The target is ATP synthase subunit delta from Lactobacillales.

Target sequence: MVKYHKDIVKEASHFYAKAKYEGHLDQVTNEIQAILDGIQNTSTFRQLMHLEHVSYDKKLAVLESTFGHLSSETQEYLATFPSEDGSMNIVEALEAFLELYNANKLEIVSAIPLTDEQIERIAIAFQNKTEKEYDSWVNTVDPSVIGGVQLKTKEFLLDGTISNKLKQFKEKVSQTGLKR

Starting minibinder: MKKELTEEEIEEIKKEFRKNAKKLKEILADILYEMKKNGGNPGKIFKKIFKDLLKASISYHQRMKKKKQ

Structure prediction before any mutation:
């Protein structure tokens, strides 16, 4: 996990909670990812966003002038980061939000498309078994999947021990989902 | 396919970017002043920055179009 300034973590958490409550989480996430990709894939843009002698407000103005179509939610989020010494970083603000989204996302991989009802039942069963709540879930179709469904989380990708426990749970969830 | 930006859509993005270009030049003036202090060639740097920012704008809109549906 990348270490961020205390103020970034605080504001990212507030914005994440607001976006979740208002039902805009996926829309805001897509926009923030697009902004981050635009910056990081463009070396002069990336360098410009990291200049410590340029105030945060000027960096934000460059970003807004470049894309020109930011949502009011994203503009409000990025405007909450005052920094007089230039240590506050737009890239870190974008990354902090995405880390929260990815930490709370459940990916359901299946060989065939699942109905919304099937997806919800699988997600609820997984959350009950693991005693963890996820704020978003997505069904990804991959015909090579063997044994019904595969469940992916950020934690699953980072820990092989968790992977073994989730394989056992995956088989149990598949039996339950198919019986309904 | 149908989710790729059309030439008409790219031209609209360029038109919108040009509307912001005067504002962007003003903002970049302070940044280019700092680059001149560090021995850069402001004219070449300015032109490269504009080209790269336009490229980033097109890439952003392409991603937003692909995710809209």
């Amino acid at each position: 996990m990348v270490k961020y300034h205390k103020d970034i973590v605080k504001e990212a958490s507030h914005f994440y909670a607001k976006a979740k409550y208002e039902g805009h989480l996926d829309q805001v996430t897509n926009e923030i990812q697009a902004i981050l990709d635009g910056i990081q894939n463009t070396s002069t843009f990336r360098q410009l966003m990291h200049l410590e002698h340029v105030s945060y407000d000027k960096k934000l103005a460059v970003l807004e002038s470049t894309f020109g179509h930011l949502s009011s939610e994203t503009q409000e989020y990025l405007a909450t980061f005052p920094s007089e010494d230039g240590s506050m970083n737009i890239v870190e603000a974008l990354e902090a939000f995405l880390e929260l989204y990815n930490a709370n996302k459940l990916e359901i991989v299946s060989a065939i498309p699942l109905t919304d009802e099937q997806i919800e039942r699988i997600a609820i069963a997984f959350q009950n078994k693991t005693e963890k709540e996820y704020d978003s879930w997505v069904n990804t179709v991959d015909p090579s999947v063997i044994g019904g469904v595969q469940l992916k989380t950020k934690e699953f990708l980072l820990d092989g021990t968790i992977s073994n426990k989730l394989k056992q749970f995956k088989e149990k969830v598949s039996q339950t989902g198919l019986k309904r | 396919m149908k989710k790729e930006l059309t030439e008409e859509e790219i031209e609209e993005i360029k038109k919108e970017f040009r509307k912001n270009a005067k504002k962007l030049k003003e903002i970049l003036a302070d940044i280019l002043y700092e680059m001149k202090k560090n021995g850069g060639n402001p004219g070449k740097i300015f032109k490269k920055i504009f080209k790269d920012l336009l490229k980033a704008s097109i890439s952003y809109h392409q991603r937003m179009k692909k995710k809209k549906q």

Every structure and binding effect that follows is predicted by computer, not measured in a laboratory.

We begin with L24G and A56I in the starting binder, our first template. L24 touches target V62 and S65, and A56 touches target G38 and F45. Where both mutations are made, predicted affinity slips. I56 reaches more of the target, but G24 loses its contacts. Either a gap at 24 or crowding at 56 could be responsible.

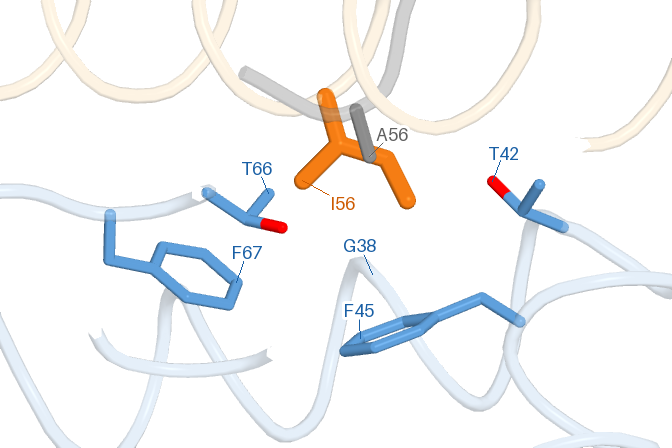
A56I is shown with the old side chain gray, the new one orange, and target G38, T42, F45, T66 and F67 blue. The close-ups each come from a single predicted structure, whose polar contacts are dashed; the text counts only contacts that most of the models share.

Round two is I27Q, at an isoleucine resting against target A61 and V62. This binder is predicted to outperform the template. Glutamine keeps those contacts and adds hydrogen bonds to target S65 and the A61 backbone, which probably explains the gain. It becomes our template.

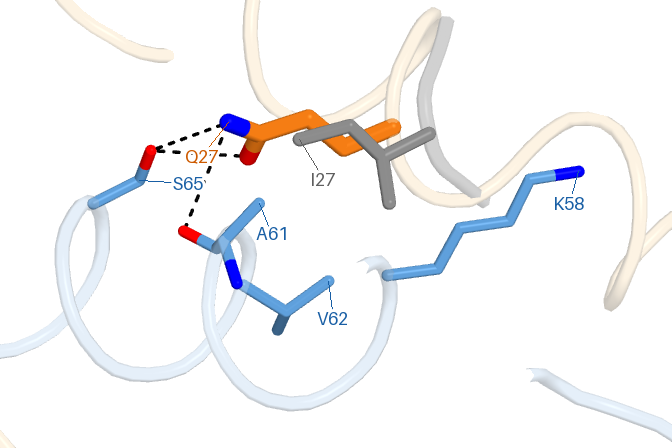
I27Q beside target K58, A61, V62 and S65.

Next come D52F and S57A. D52 touches target T42 and hydrogen-bonds to T44, while S57 bonds to the target's T66 backbone. Bearing both, the binder is expected to bind less strongly. The new residues stay in contact but lose those hydrogen bonds, and either loss may matter.

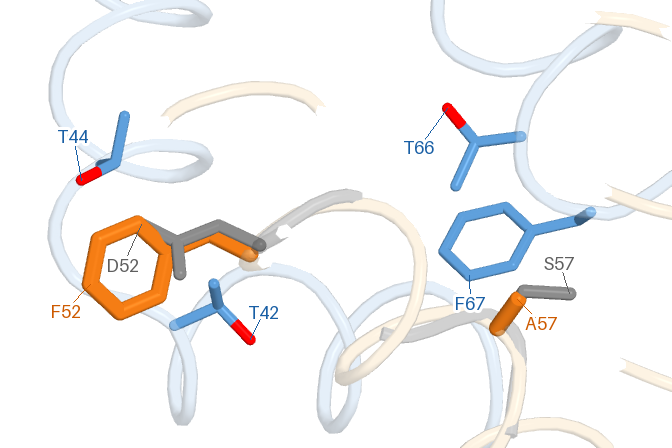
D52F and S57A with target T42, T44, T66 and F67.

Round four pairs A56R with Y60F. A56 faces target G38 and F45; Y60 bonds to target E31 and lies against A34, I35, F67 and L70. With these mutations, computed affinity falls. Arginine gains a bond to target T42, phenylalanine loses E31 and I35, and contacts along the binder's first helix disappear. The bulky arginine may be disturbing the fit.

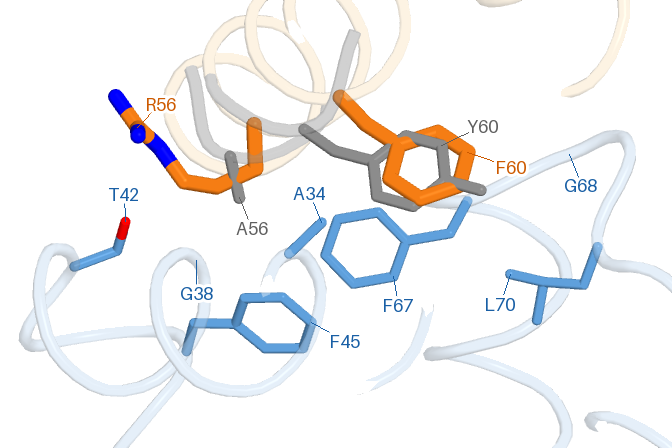
A56R and Y60F among target A34, G38, T42, F45 and F67.

Now take K47E, at a lysine with no steady hold on the target. This variant matches the template in predicted binding. Glutamate finds no partner either, presumably why the charge reversal is tolerated. The template stays.

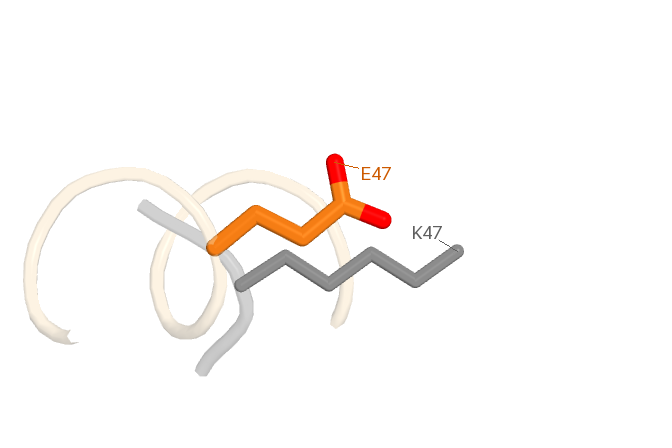
K47E, with no target residue near enough to draw.

Round six combines L53F with Y60F. L53 touches target F45 and T66, and Y60 bonds to target E31. So substituted, the binder binds less strongly in the model. F53 also reaches target L48 and V62, but the E31 bond goes, as does binder D30's salt bridge to target K58. The added bulk apparently does not compensate.

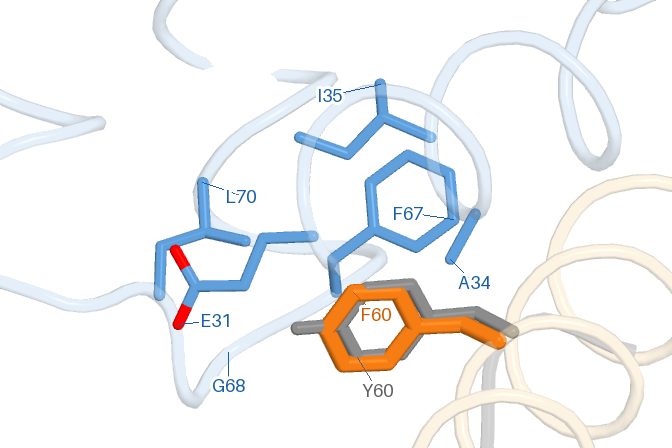
Y60F beside target E31, A34, I35, F67 and L70.

We turn to D30G and L53A, replacing the aspartate paired with target K58 and the leucine against target F45 and T66. Where these are made, predicted affinity is preserved, and the template stays. G30 loses the salt bridge and A53 keeps only F45, but binder I31 and E34 pick up target K58, perhaps offsetting the losses.

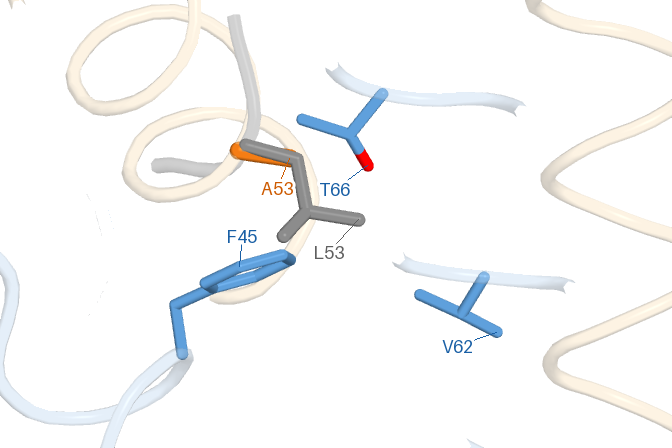
L53A with target F45, V62 and T66.

Round eight is L53V alone, at that same leucine against target F45 and T66. This binder is predicted to fall far short of the template. Valine keeps both partners, so its own contacts do not explain the drop, though binder N20 and L24 lose target S65. Since alanine is tolerated alongside D30G, the trouble may be valine's beta-branching, which suits helices poorly.

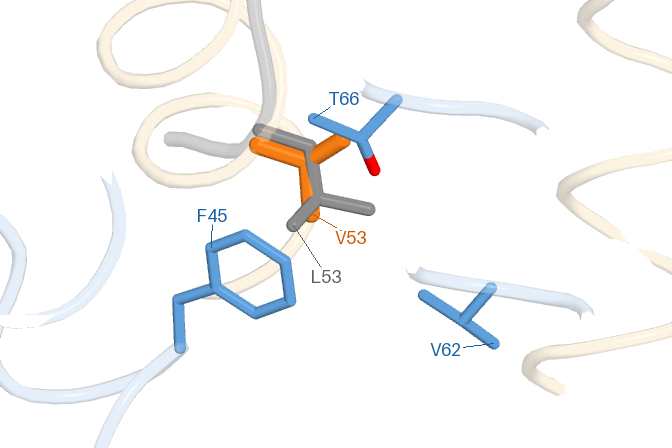
L53V with target F45, V62 and T66.

Next is K23R, at a lysine that only grazes target S65. Bearing it, the binder is expected to bind with unchanged strength. Arginine is equally peripheral and keeps the charge, so there is probably little to gain. We keep lysine.

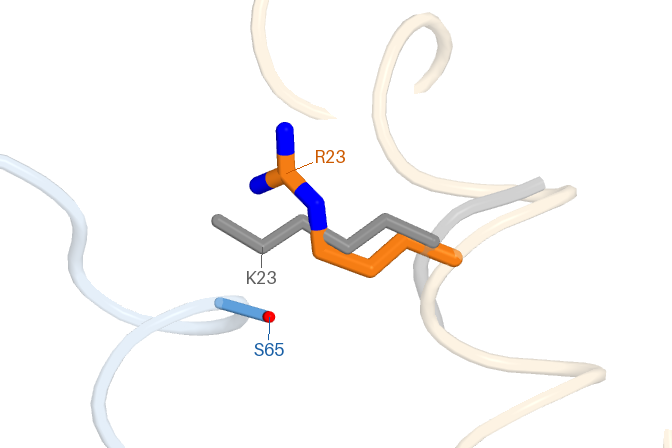
K23R near target S65.

Round ten brings D52L and A56K. D52 bonds to target T44, and A56 sits against target G38 and F45. With both made, predicted affinity plunges, and the binder can no longer be placed reliably. We have no contacts to interpret, but losing a polar anchor and forcing lysine into a tight space are both plausible causes.

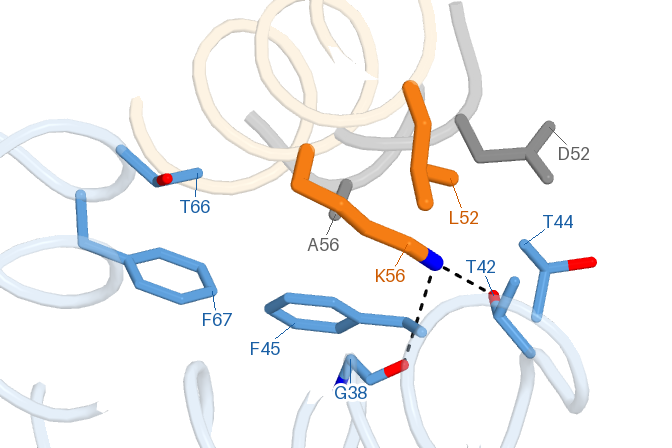
D52L and A56K with target G38, T42, T44 and F45.

Now consider F17I and K23H. F17 leans on target T66, and K23 brushes target S65. This variant greatly underperforms the template in computed binding. I17 scarcely reaches T66, H23 has no stable contact, and binder N20 loses its bond to S65. The aromatic ring may help seat the first helix, though neither mutation is tested alone.

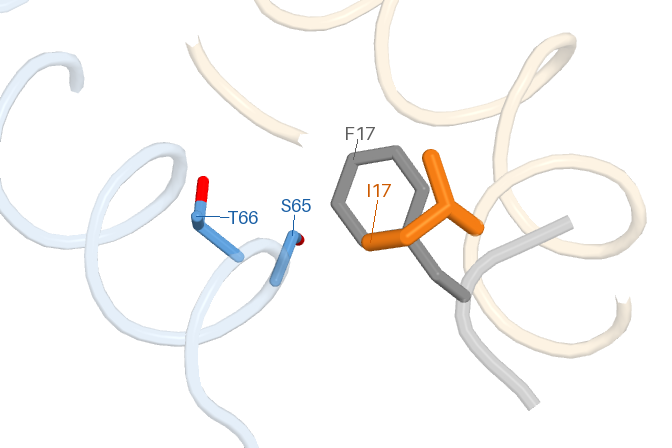
F17I near target S65 and T66.

Round twelve joins L24Y to D52L. L24 lies against target V62 and S65, and D52 against target T42 and T44. Carrying these, the binder is predicted to bind far less strongly, and no trustworthy arrangement emerges. Tyrosine may be too large here, and leucine's side chain cannot replace aspartate's hydrogen bond.

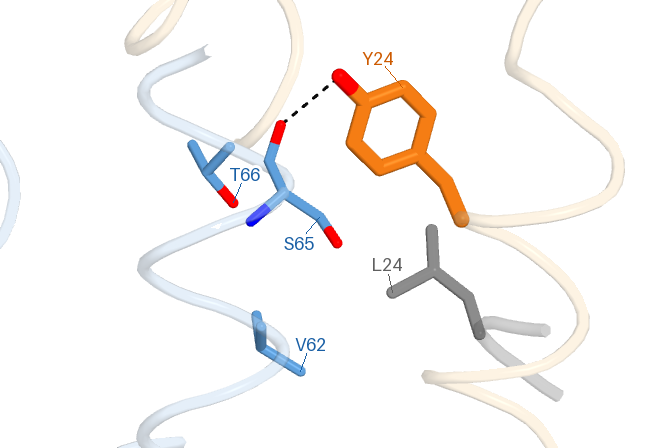
L24Y with target V62, S65 and T66.

Then come L28Q and K67P. L28 touches target L48 and V62, and K67 touches target N30. Where both are made, modelled affinity drops sharply. Q28 trades its hydrophobic partners for target K58, P67 loses contact, and binder Q27 loses its bond to target S65. Both polarity at 28 and a helix-breaking proline could contribute.

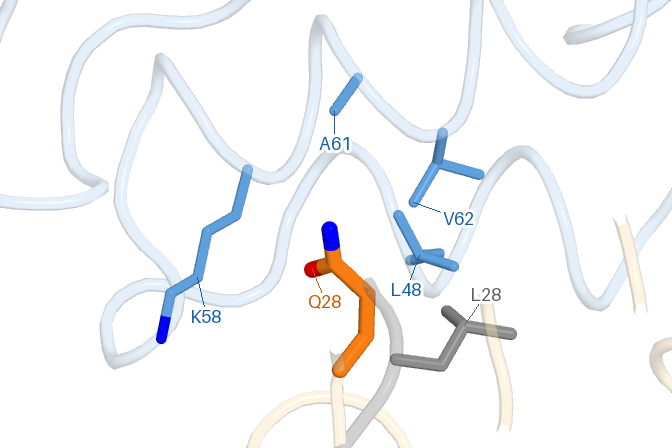
L28Q among target L48, K58, A61 and V62.

Round fourteen tries S57K with Y60F. S57 bonds to the target's T66 backbone, and Y60 to target E31. This binder beats the template in predicted binding and replaces it. K57 bonds to the backbone of both target T66 and F67, while F60 keeps tyrosine's packing without its hydrogen bond. Lysine's longer reach may help, but we cannot separate the two mutations.

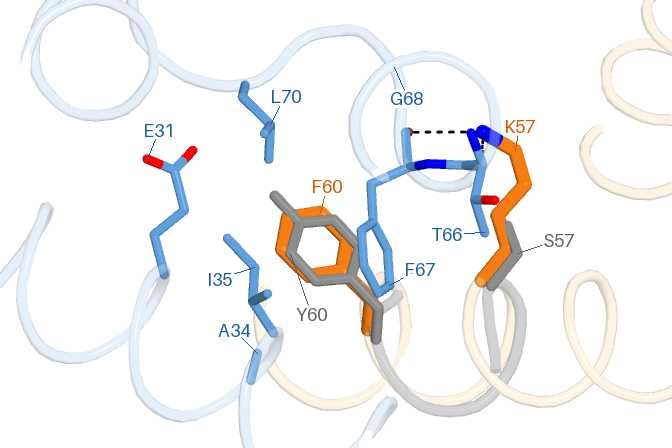
S57K and Y60F with target E31, A34, I35, T66, F67 and L70.

Next are M1S and D52E. M1 has no lasting target contact; D52 touches target T42 and bonds to T44. Bearing both, the binder is expected to bind more strongly, and both join the template. S1 remains unengaged, while E52 bonds to the backbone of target S43 and T44. These begin a helix, where exposed amides welcome a carboxylate, so glutamate is a plausible, though unisolated, contributor.

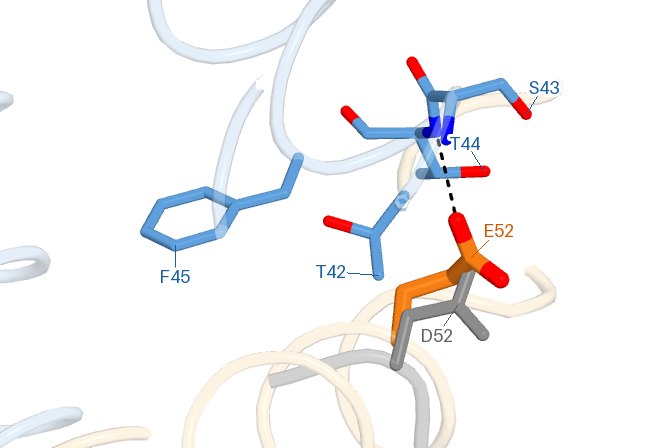
D52E beside target T42, S43, T44 and F45.

Round sixteen, E52K, changes that glutamate bonded to target S43 and T44. Here predicted affinity falls steeply. Lysine makes no steady contact, the binder shifts, and bonds to target H69 and S65 are lost. A positive side chain that cannot accept hydrogen bonds probably suits this helix end poorly.

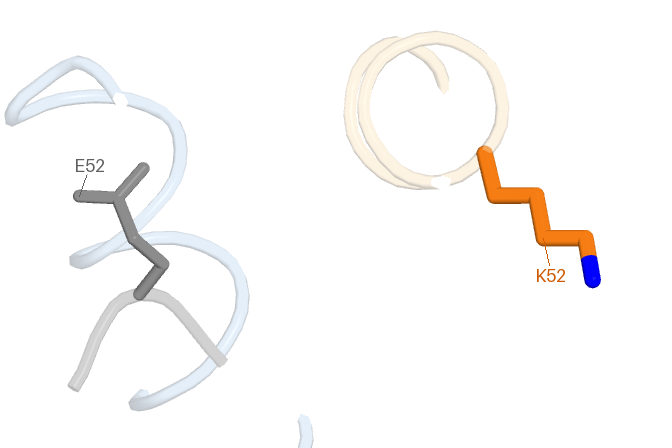
E52K, with the old binder overlaid on the new pose and no target residue close enough to draw.

Round seventeen is N20S with G40L. N20 bonds to the target's S65 backbone, while G40, in a loop, skims target H53. This variant trails the template in predicted binding. S20 loses the bond, L40 finds no partner, and binder E34 loses target V54 and S55. Serine may be too short, or the loop may need glycine's flexibility.

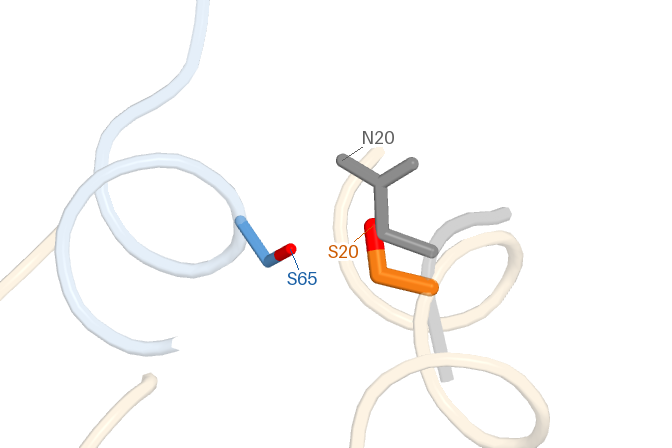
N20S near target S65.

The best design is therefore the template from round fifteen, carrying M1S, I27Q, D52E, S57K and Y60F. It is predicted to bind far better than the starting binder, with a confidently modelled interface.

Final sequence: SKKELTEEEIEEIKKEFRKNAKKLKEQLADILYEMKKNGGNPGKIFKKIFKELLKAKISFHQRMKKKKQ

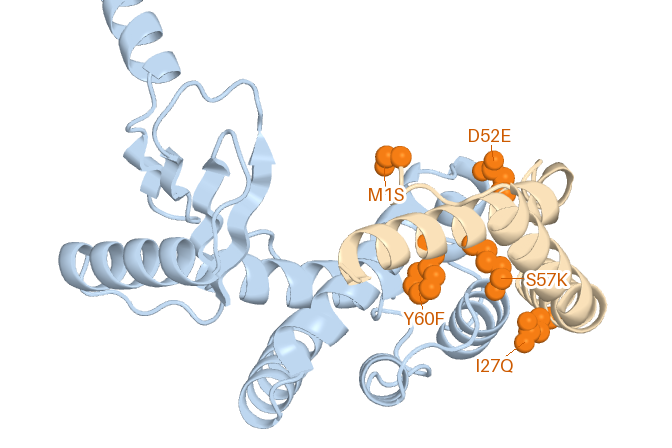
The final complex, with the target pale blue, the binder pale orange and the mutated side chains as orange spheres.

So what does this target want? On the binder's first helix, the predictions favor hydrogen bonds to target S65 from N20 and Q27, with glutamine at 27 the only gain isolated by a single mutation. Beside them, leucines at 24 and 28 cover target V62.

On the second helix, they favor an acidic residue at 52 facing target S43 and T44, leucine at 53 against target F45, and a small alanine at 56 over target G38. Lysine at 57 reaches the target's T66 and F67 backbone, and an aromatic ring at 60 meets target A34, I35, F67 and L70. Binder positions 23 and 47 appear more forgiving.

The clearest things to avoid in the binder are lysine at 52 and valine at 53. With less certainty, because the mutations come in pairs, the predictions also disfavor hydrophobic residues at 52, larger ones at 56, glycine or tyrosine at 24, glutamine at 28, proline at 67, and shortening F17 or N20.